# Designing a minibinder for a NIPSNAP domain

The target is a NIPSNAP domain-containing protein from Chloroflexota.

Target sequence: MTVLVIQGVEVCNLWGRGFFVIYEFRTYDLKPRTLGQYDATLKKSLASGRLEHSRLFGYWHSEFGLLNQALHIWPYDDLQQRTEVREEVNSIDFWPPATADLLVAQNTEIYFPAPFNDEAITGDHGSYYELRTYTYATGDTPKVIEAWSKAIQERRKHSAFIGAWFSELGDLNKWAHMWAYKSLDERTKVRSDMIERKIWPPADNPVPITQANKLFLPFSFSPLS

Starting binder sequence: MLRELSDEEREELREAMARILRYYFPYFEALEKMGLATPRFERAFVKRVLRSFQRAYERIARR

Predicted structure:
Amino acid sequence: MTVLVIQGVEVCNLWGRGFFVIYEFRTYDLKPRTLGQYDATLKKSLASGRLEHSRLFGYWHSEFGLLNQALHIWPYDDLQQRTEVREEVNSIDFWPPATADLLVAQNTEIYFPAPFNDEAITGDHGSYYELRTYTYATGDTPKVIEAWSKAIQERRKHSAFIGAWFSELGDLNKWAHMWAYKSLDERTKVRSDMIERKIWPPADNPVPITQANKLFLPFSFSPLS
Amino acid sequence: MLRELSDEEREELREAMARILRYYFPYFEALEKMGLATPRFERAFVKRVLRSFQRAYERIARR
């Protein structure tokens, strides 16, 4: 049996051997004051049939951090499915959406999911989504996954854990994780309580090289909202 | 390329197919609630699931 190992992680064991999902993180910079037009245009295009071709995990706009960003995450079975889907949608009239005049920049990255993610997560989890993105030293990803595996089941009882991912294509050695809250006051209270009770952060977790966060709000058409 | 699967590989395939169904079902429900499903959506959902089953089989059988 051939096992795919990436950055010291056996990827096939994360999802079971026959089913494995990759996550494409797309980040678009929008021109100022175009968010409403972007929302309306995307909603129309998505409702016309794009979601028949692949799953949309979520679609958000930034509230804190770099302003005027849209983050959208698309899972695929593999890169071949991603290629097939993109070829299919290139031939339809309602895709891509007519948003080119609203865009300043576009970026994409491919991530693998952590083994403790809820692969089926969707629906309403509160309006305030925090994406945290860390860079770790080469070789630390397995240690991060191990440390999180010991602590995440208790931590996720206290606020919505949307997922954690490690980079595969694009900038390497990245650890991204996303949490949802019903309010910013809830976020502050939960995070303080987790530290005080020593539930979080995980014991023996490596120290990251860099850390950043962004606060996102879901678009009206986001399946995670 | 089709080959006979071992008993272990058959169990792995069954587990993958069950996970594929759990993966897609809540998403389908979410899209219906949001009014994003088209009249064709059930047919597209079945097609998507069958394609994922085929990929799971191929990943196991190519070993």

Nothing here is measured: all structures and effects on binding are a model's predictions.

## The binder's two helices

What happens with A to V at position 16, Y to F at 24, R to K at 51 and I to F at 60? The binder's A16 and I60 lie against target G18, its Y24 grazes target D77 and Q81, and its R51 pairs with target E88.

Predicted affinity falls, so the starting design remains the parent sequence. The mutant cannot be placed reliably, leaving the cause unclear.

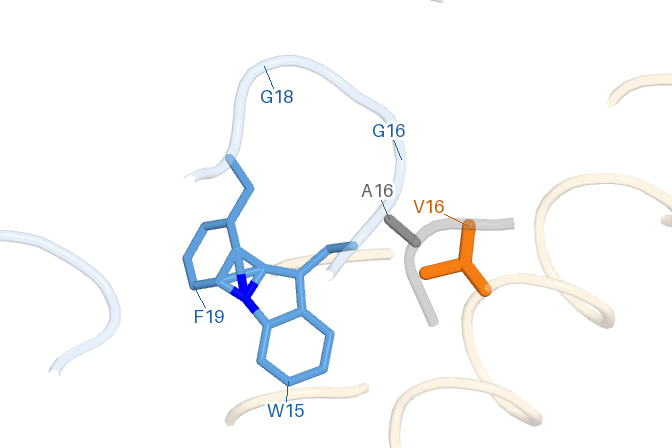
A to V at position 16, with the old side chain gray, the new one orange, and target W15, G16, G18 and F19 blue. Dashes in these pictures mark polar contacts in a single prediction; a bond that most other predictions lack is treated as absent in the text.

What about Y to W at position 27 and S to R at 52? Binder Y27 rests on target R55 and L56, hydrogen-bonding to the latter's backbone, while binder S52 hydrogen-bonds to target D77.

This mutant is predicted to bind more tightly and becomes the parent sequence. In a shifted pose, its W27 lies along target residues 52–55 and hydrogen-bonds to the L51 and S54 backbone. Its R52 meets target F19 and forms a salt bridge with D77. Both the broader ring and the complementary charge may contribute.

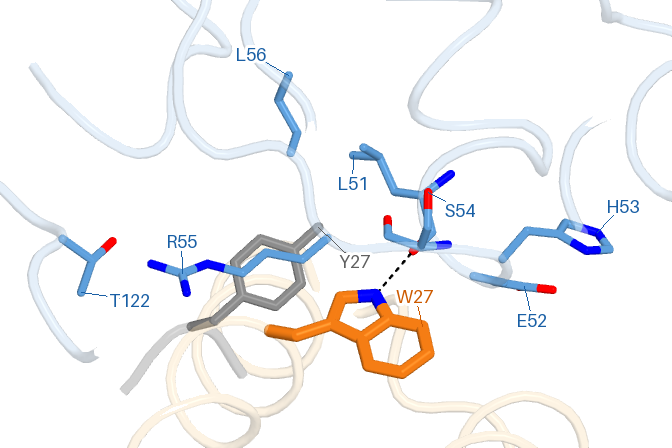
Y to W at position 27, beside target L51 through L56.

## The target's acidic and hydrophobic patches

How does the binder respond to R to W at position 22 and R to L at 40? These arginines form salt bridges with target D118 and E52, respectively.

The predicted loss is large, and neither change is kept. No dependable pose emerges, but losing partners for those acids is a plausible cause.

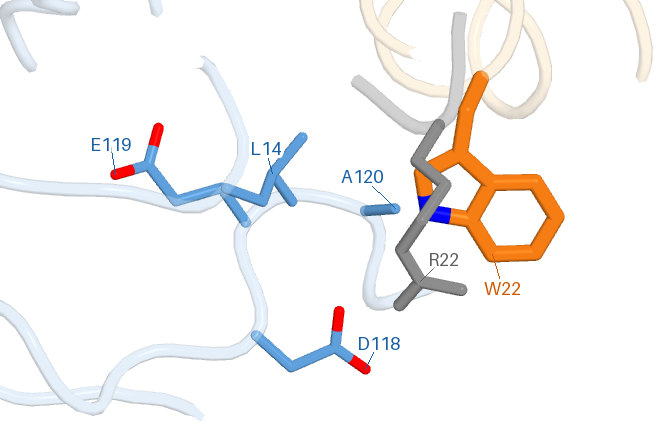
R to W at position 22, near target D118, E119 and A120.

What follows from Y to M at position 23 and R to K at 55? Binder Y23 touches target V21 and P75 and has a backbone hydrogen bond with target R55. The binder's own R55 pairs with target D78.

By the model, this mutant is far less likely to bind, and it is dropped. Its placement is uncertain. Because lysine preserves the charge, the missing ring is the likelier explanation.

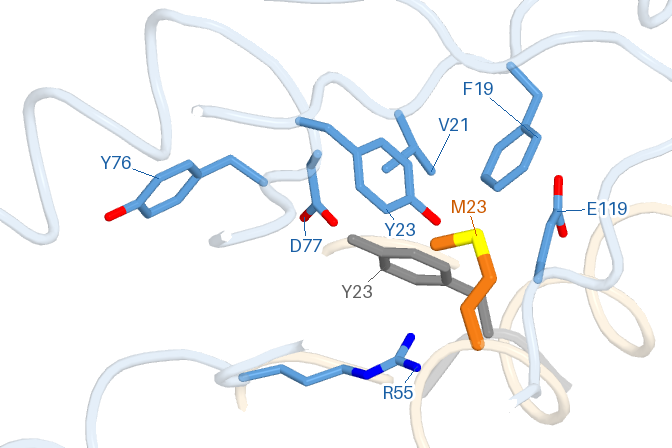
Y to M at position 23, with target F19, V21 and R55.

What do I to V at position 20 and L to K at 31 do? Binder I20 sits against target F19, and binder L31 against target L51 and E52.

Predicted affinity falls sharply, and the parent sequence stands. There is no trustworthy pose, though shrinking one hydrophobic side chain and charging another could weaken packing.

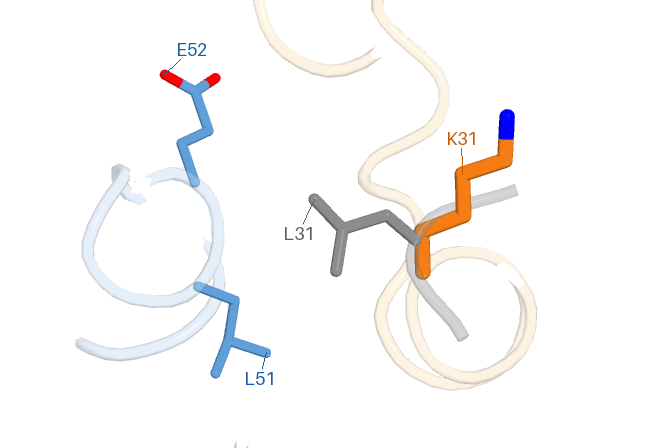
L to K at position 31, beside target L51 and E52.

## Around the first helix's aromatic face

What if Y to D at position 24 accompanies W to Y at 27? Binder Y24 hydrogen-bonds to target D77, while binder W27 spans target residues 51–55.

The pair is expected to reduce affinity greatly and is discarded. The binder shifts, its D24 only grazing target R55, while its Y27 contacts target R55, P223 and the L56 backbone. Repulsion from target D77 may compound the loss of the larger ring.

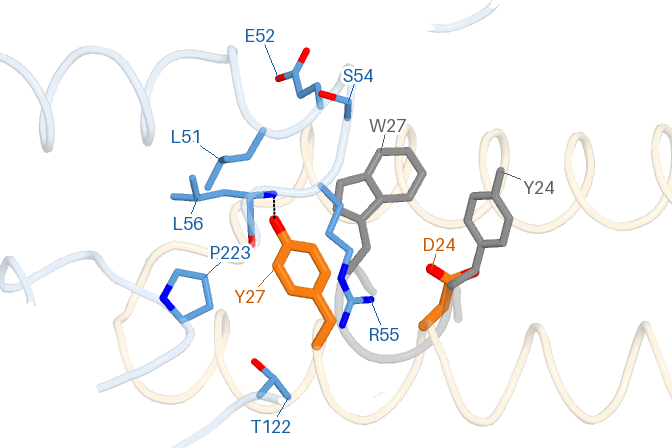
W to Y at position 27 and Y to D at 24, with target R55, L56 and P223.

How do A to Y at position 30 and R to F at 59 fare? Binder A30 has no lasting contact, and binder R59 only brushes target residues 17–19.

They bring a predicted gain, and both carry forward. The new tyrosine reaches target L51 and P223 and hydrogen-bonds to the F221 backbone, while the phenylalanine rests on target G18. Either ring may help by covering underused surface.

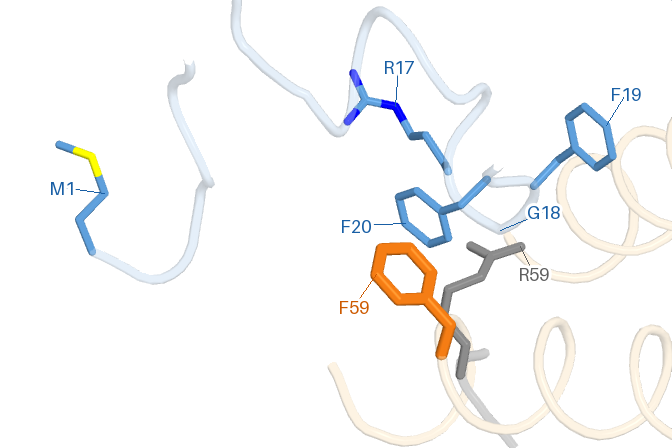
R to F at position 59, near target R17, G18 and F19.

What comes of R to A at position 14, A to R at 16, P to S at 26 and F to R at 59? Binder R14 has no steady partner, its A16 and F59 touch target G18, and its P26 lies against target R55, A120 and T122.

Predicted affinity rises, making this the parent sequence. The serine hydrogen-bonds to target R55 and the A120 backbone, while the other new residues make no lasting contact. The pose shifts, moving binder R19 and I20 from target F19 to F20. Replacing proline may relieve helix strain as well as add polar contacts, though its contribution is not isolated.

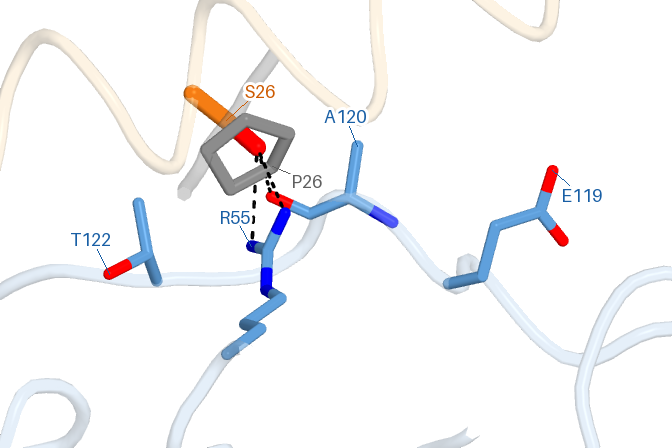
P to S at position 26, with target R55, A120 and T122.

Where do Y to A at position 23 and R to K at 51 lead? Binder Y23 now nestles among target F20, V21, R55 and E119, whereas binder R51 has no steady contact.

The mutant is predicted to bind more weakly and is set aside. The alanine reaches only target E119, which loses its salt bridge with binder R19. A methyl group probably cannot fill the ring's space.

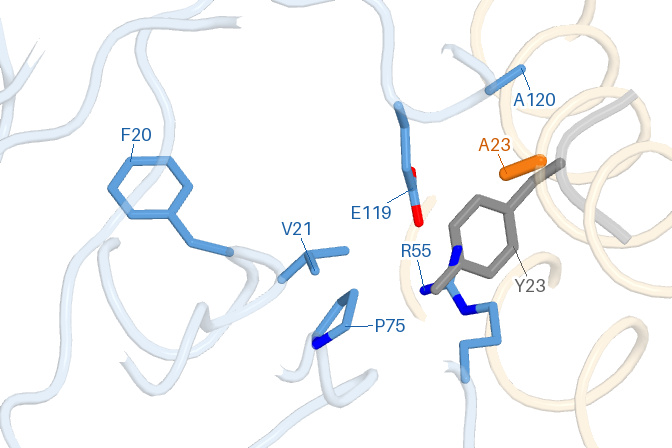
Y to A at position 23, among target F20, V21, R55 and E119.

## Beside target E52, H53 and F221

What is the effect of M to L at position 34 and R to M at 48? Binder M34 touches target F221, and binder R48 lies on target H53, hydrogen-bonding to its backbone.

Binding is less likely, by the model, so the parent sequence stays. The leucine merely skims target L51, and the new methionine target E52. Leucine's shorter reach and the loss of arginine's hydrogen-bond donors could both matter.

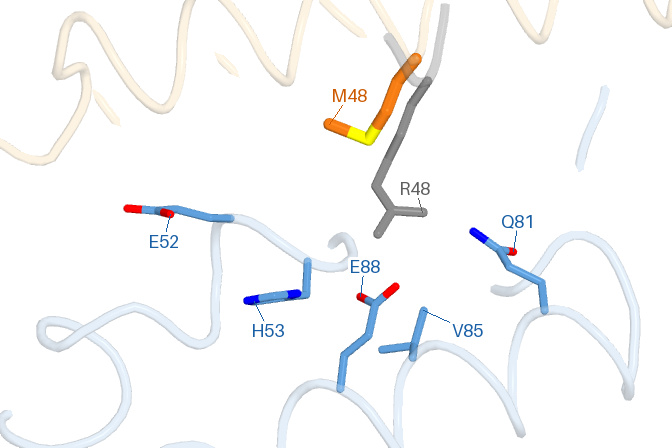
R to M at position 48, near target E52 and H53.

And R to L at position 22 with Y to A at 30? Binder R22 pairs with target D118 and touches A120. Binder Y30 contacts target P223 and the F221 backbone.

A large predicted loss rules this mutant out. In its altered pose, the leucine scarcely reaches target A120, and the alanine retains only target P223. The missing salt bridge and hydrogen bond are likely causes.

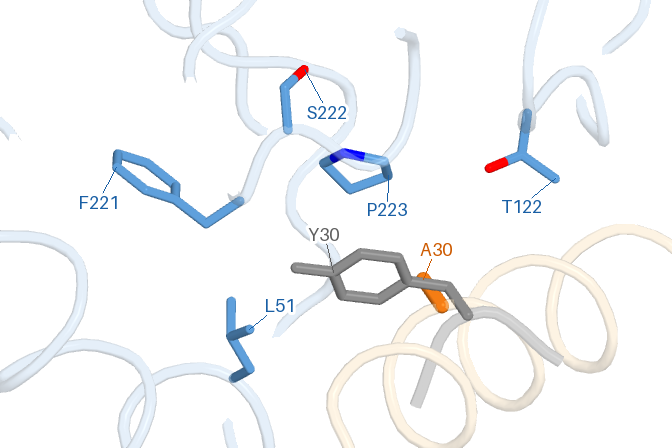
Y to A at position 30, with target F221 and P223.

How about A to R at position 44 and R to K at 48? Binder A44 lacks a steady partner, while binder R48 holds the backbone of target H53.

Predicted affinity is essentially unchanged, and the parent sequence is retained. The lysine keeps the backbone hydrogen bond, and the new arginine bonds to target H53 and pairs with E88. The contacts do not explain why these additions yield no gain.

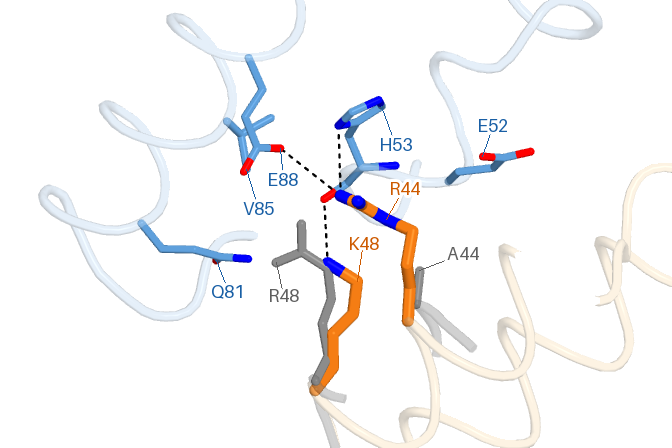
A to R at position 44 and R to K at 48, near target H53 and E88.

What results from R to N at position 40 and F to H at 41? Both original residues meet target E52, the arginine through a salt bridge and the phenylalanine through packing.

These changes are expected to reduce affinity and are left behind. Histidine still lies against target E52, but asparagine hardly reaches it, suggesting that the charge pair matters.

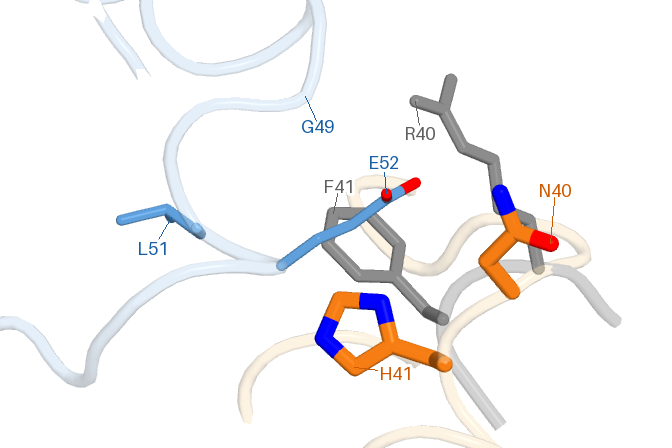
R to N at position 40 and F to H at 41, beside target L51 and E52.

## Across the binding face

What happens on combining Y to E at position 23, S to K at 26, Y to L at 30 and R to Y at 48? Binder Y23 and S26 both engage target R55, while binder Y30 and R48 bond to the target backbone at F221 and H53.

Predicted affinity falls steeply, and the mutant is dropped. Without a reliable pose, lost ring packing and hydrogen bonds are only a plausible explanation.

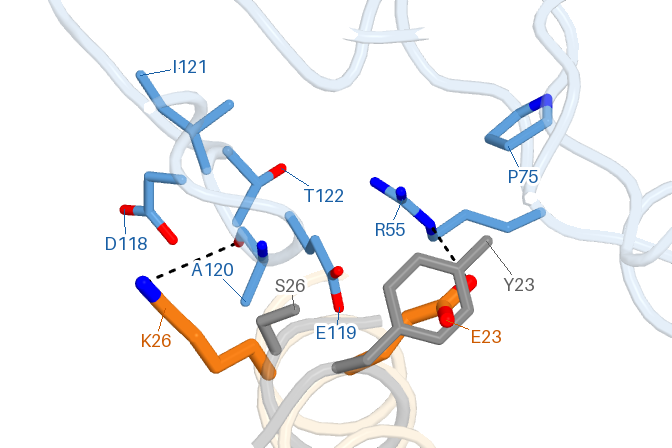
Y to E at position 23 and S to K at 26, with target R55, E119 and A120.

What of Y to R at position 24, R to L at 40, A to T at 44 and R to K at 52? Binder Y24 brushes target D77, its R40 pairs with target E52, its A44 lacks steady contact, and its R52 engages target F20 and D77.

This mutant is predicted to bind much more weakly and is not kept. The pose moves, and binder positions 24, 40 and 44 only graze target E52. Lysine preserves the salt bridge to target D77 but loses F20, so charge alone may not replace arginine here.

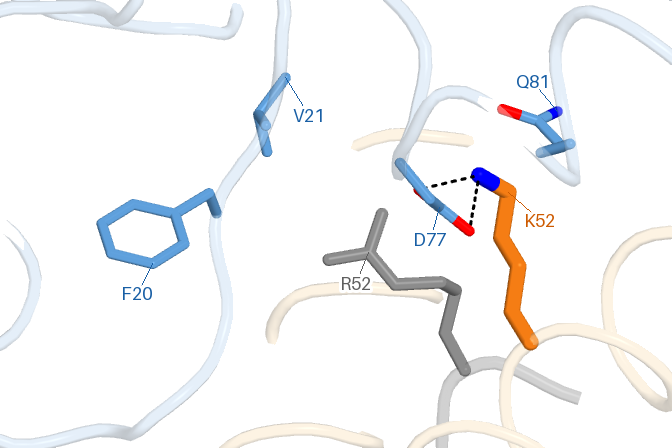
R to K at position 52, near target F20 and D77.

How do I to L at position 20, S to M at 26, Y to G at 30 and L to V at 31 play out? The isoleucine touches target F20, the serine target R55 and A120, the tyrosine target F221 and P223, and the leucine target L51.

The model makes binding far less likely, so the parent sequence holds. The mutant has no convincing placement. Side-chain hydrogen bonds are presumably lost, and glycine may loosen the helix.

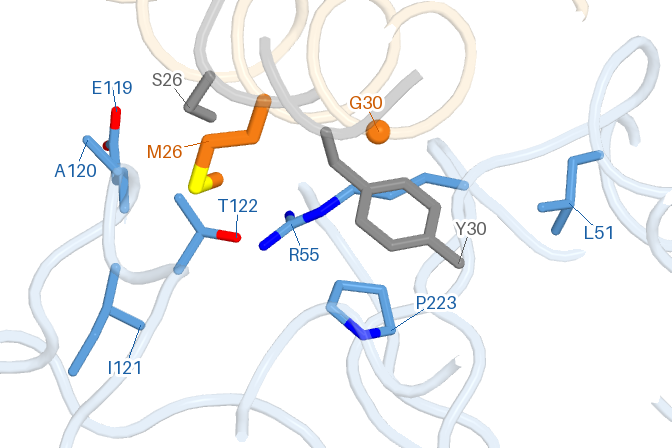
S to M at position 26 and Y to G at 30, with target R55, A120 and P223.

What does R to M at position 19 do alongside R to K at 48? Binder R19 lies on target F20 and forms a salt bridge with E119, while binder R48 bonds to target H53.

The result is a predicted loss, and neither change is adopted. The binder shifts, with methionine touching target E119 and lysine skimming target E52 and H53. Since this lysine is tolerated alongside binder R44, the lost salt bridge is the likelier cause, though R44 could have masked a cost.

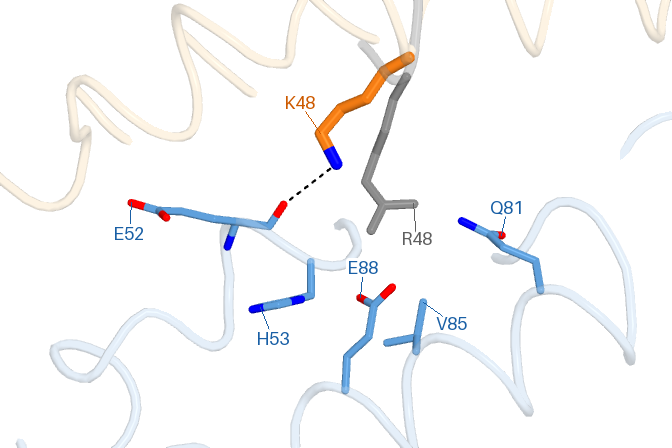
R to K at position 48, beside target E52 and H53.

## The whole interface

The best design overall is the mutant that introduces serine at position 26: MLRELSDEEREELAERMARILRYYFSWFEYLEKMGLATPRFERAFVKRVLRRFQRAYERIARR

It differs from the start by carrying A14, R16, S26, W27, Y30 and R52, and is predicted to bind far more tightly, through a confidently modelled interface.

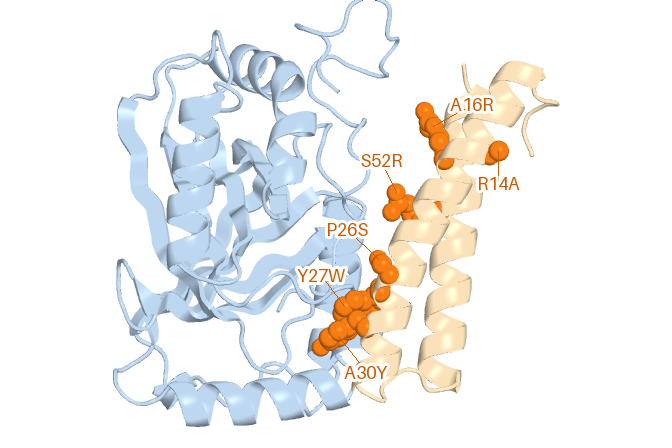
The final complex, with the target pale blue, the binder pale orange and side chains that differ from the start as orange spheres.

What does this target want from a binder? On the first helix, the predictions favor aromatic side chains: Y23 against target F20 and V21, W27 among target L51, R55 and L56, and Y30 at target F221 and P223. They also favor a small polar residue at binder position 26 and hydrophobic ones at 20, 31 and 34.

Around this face, they favor binder arginines at 19, 22, 40 and 52, paired with target E119, D118, E52 and D77, respectively, plus a long hydrogen-bond donor at 48 for target H53. Because the changes come in groups, each preference is an inference. The predictions argue against shrinking the rings, neutralizing those arginines, or putting charges at binder positions 23, 24 and 31.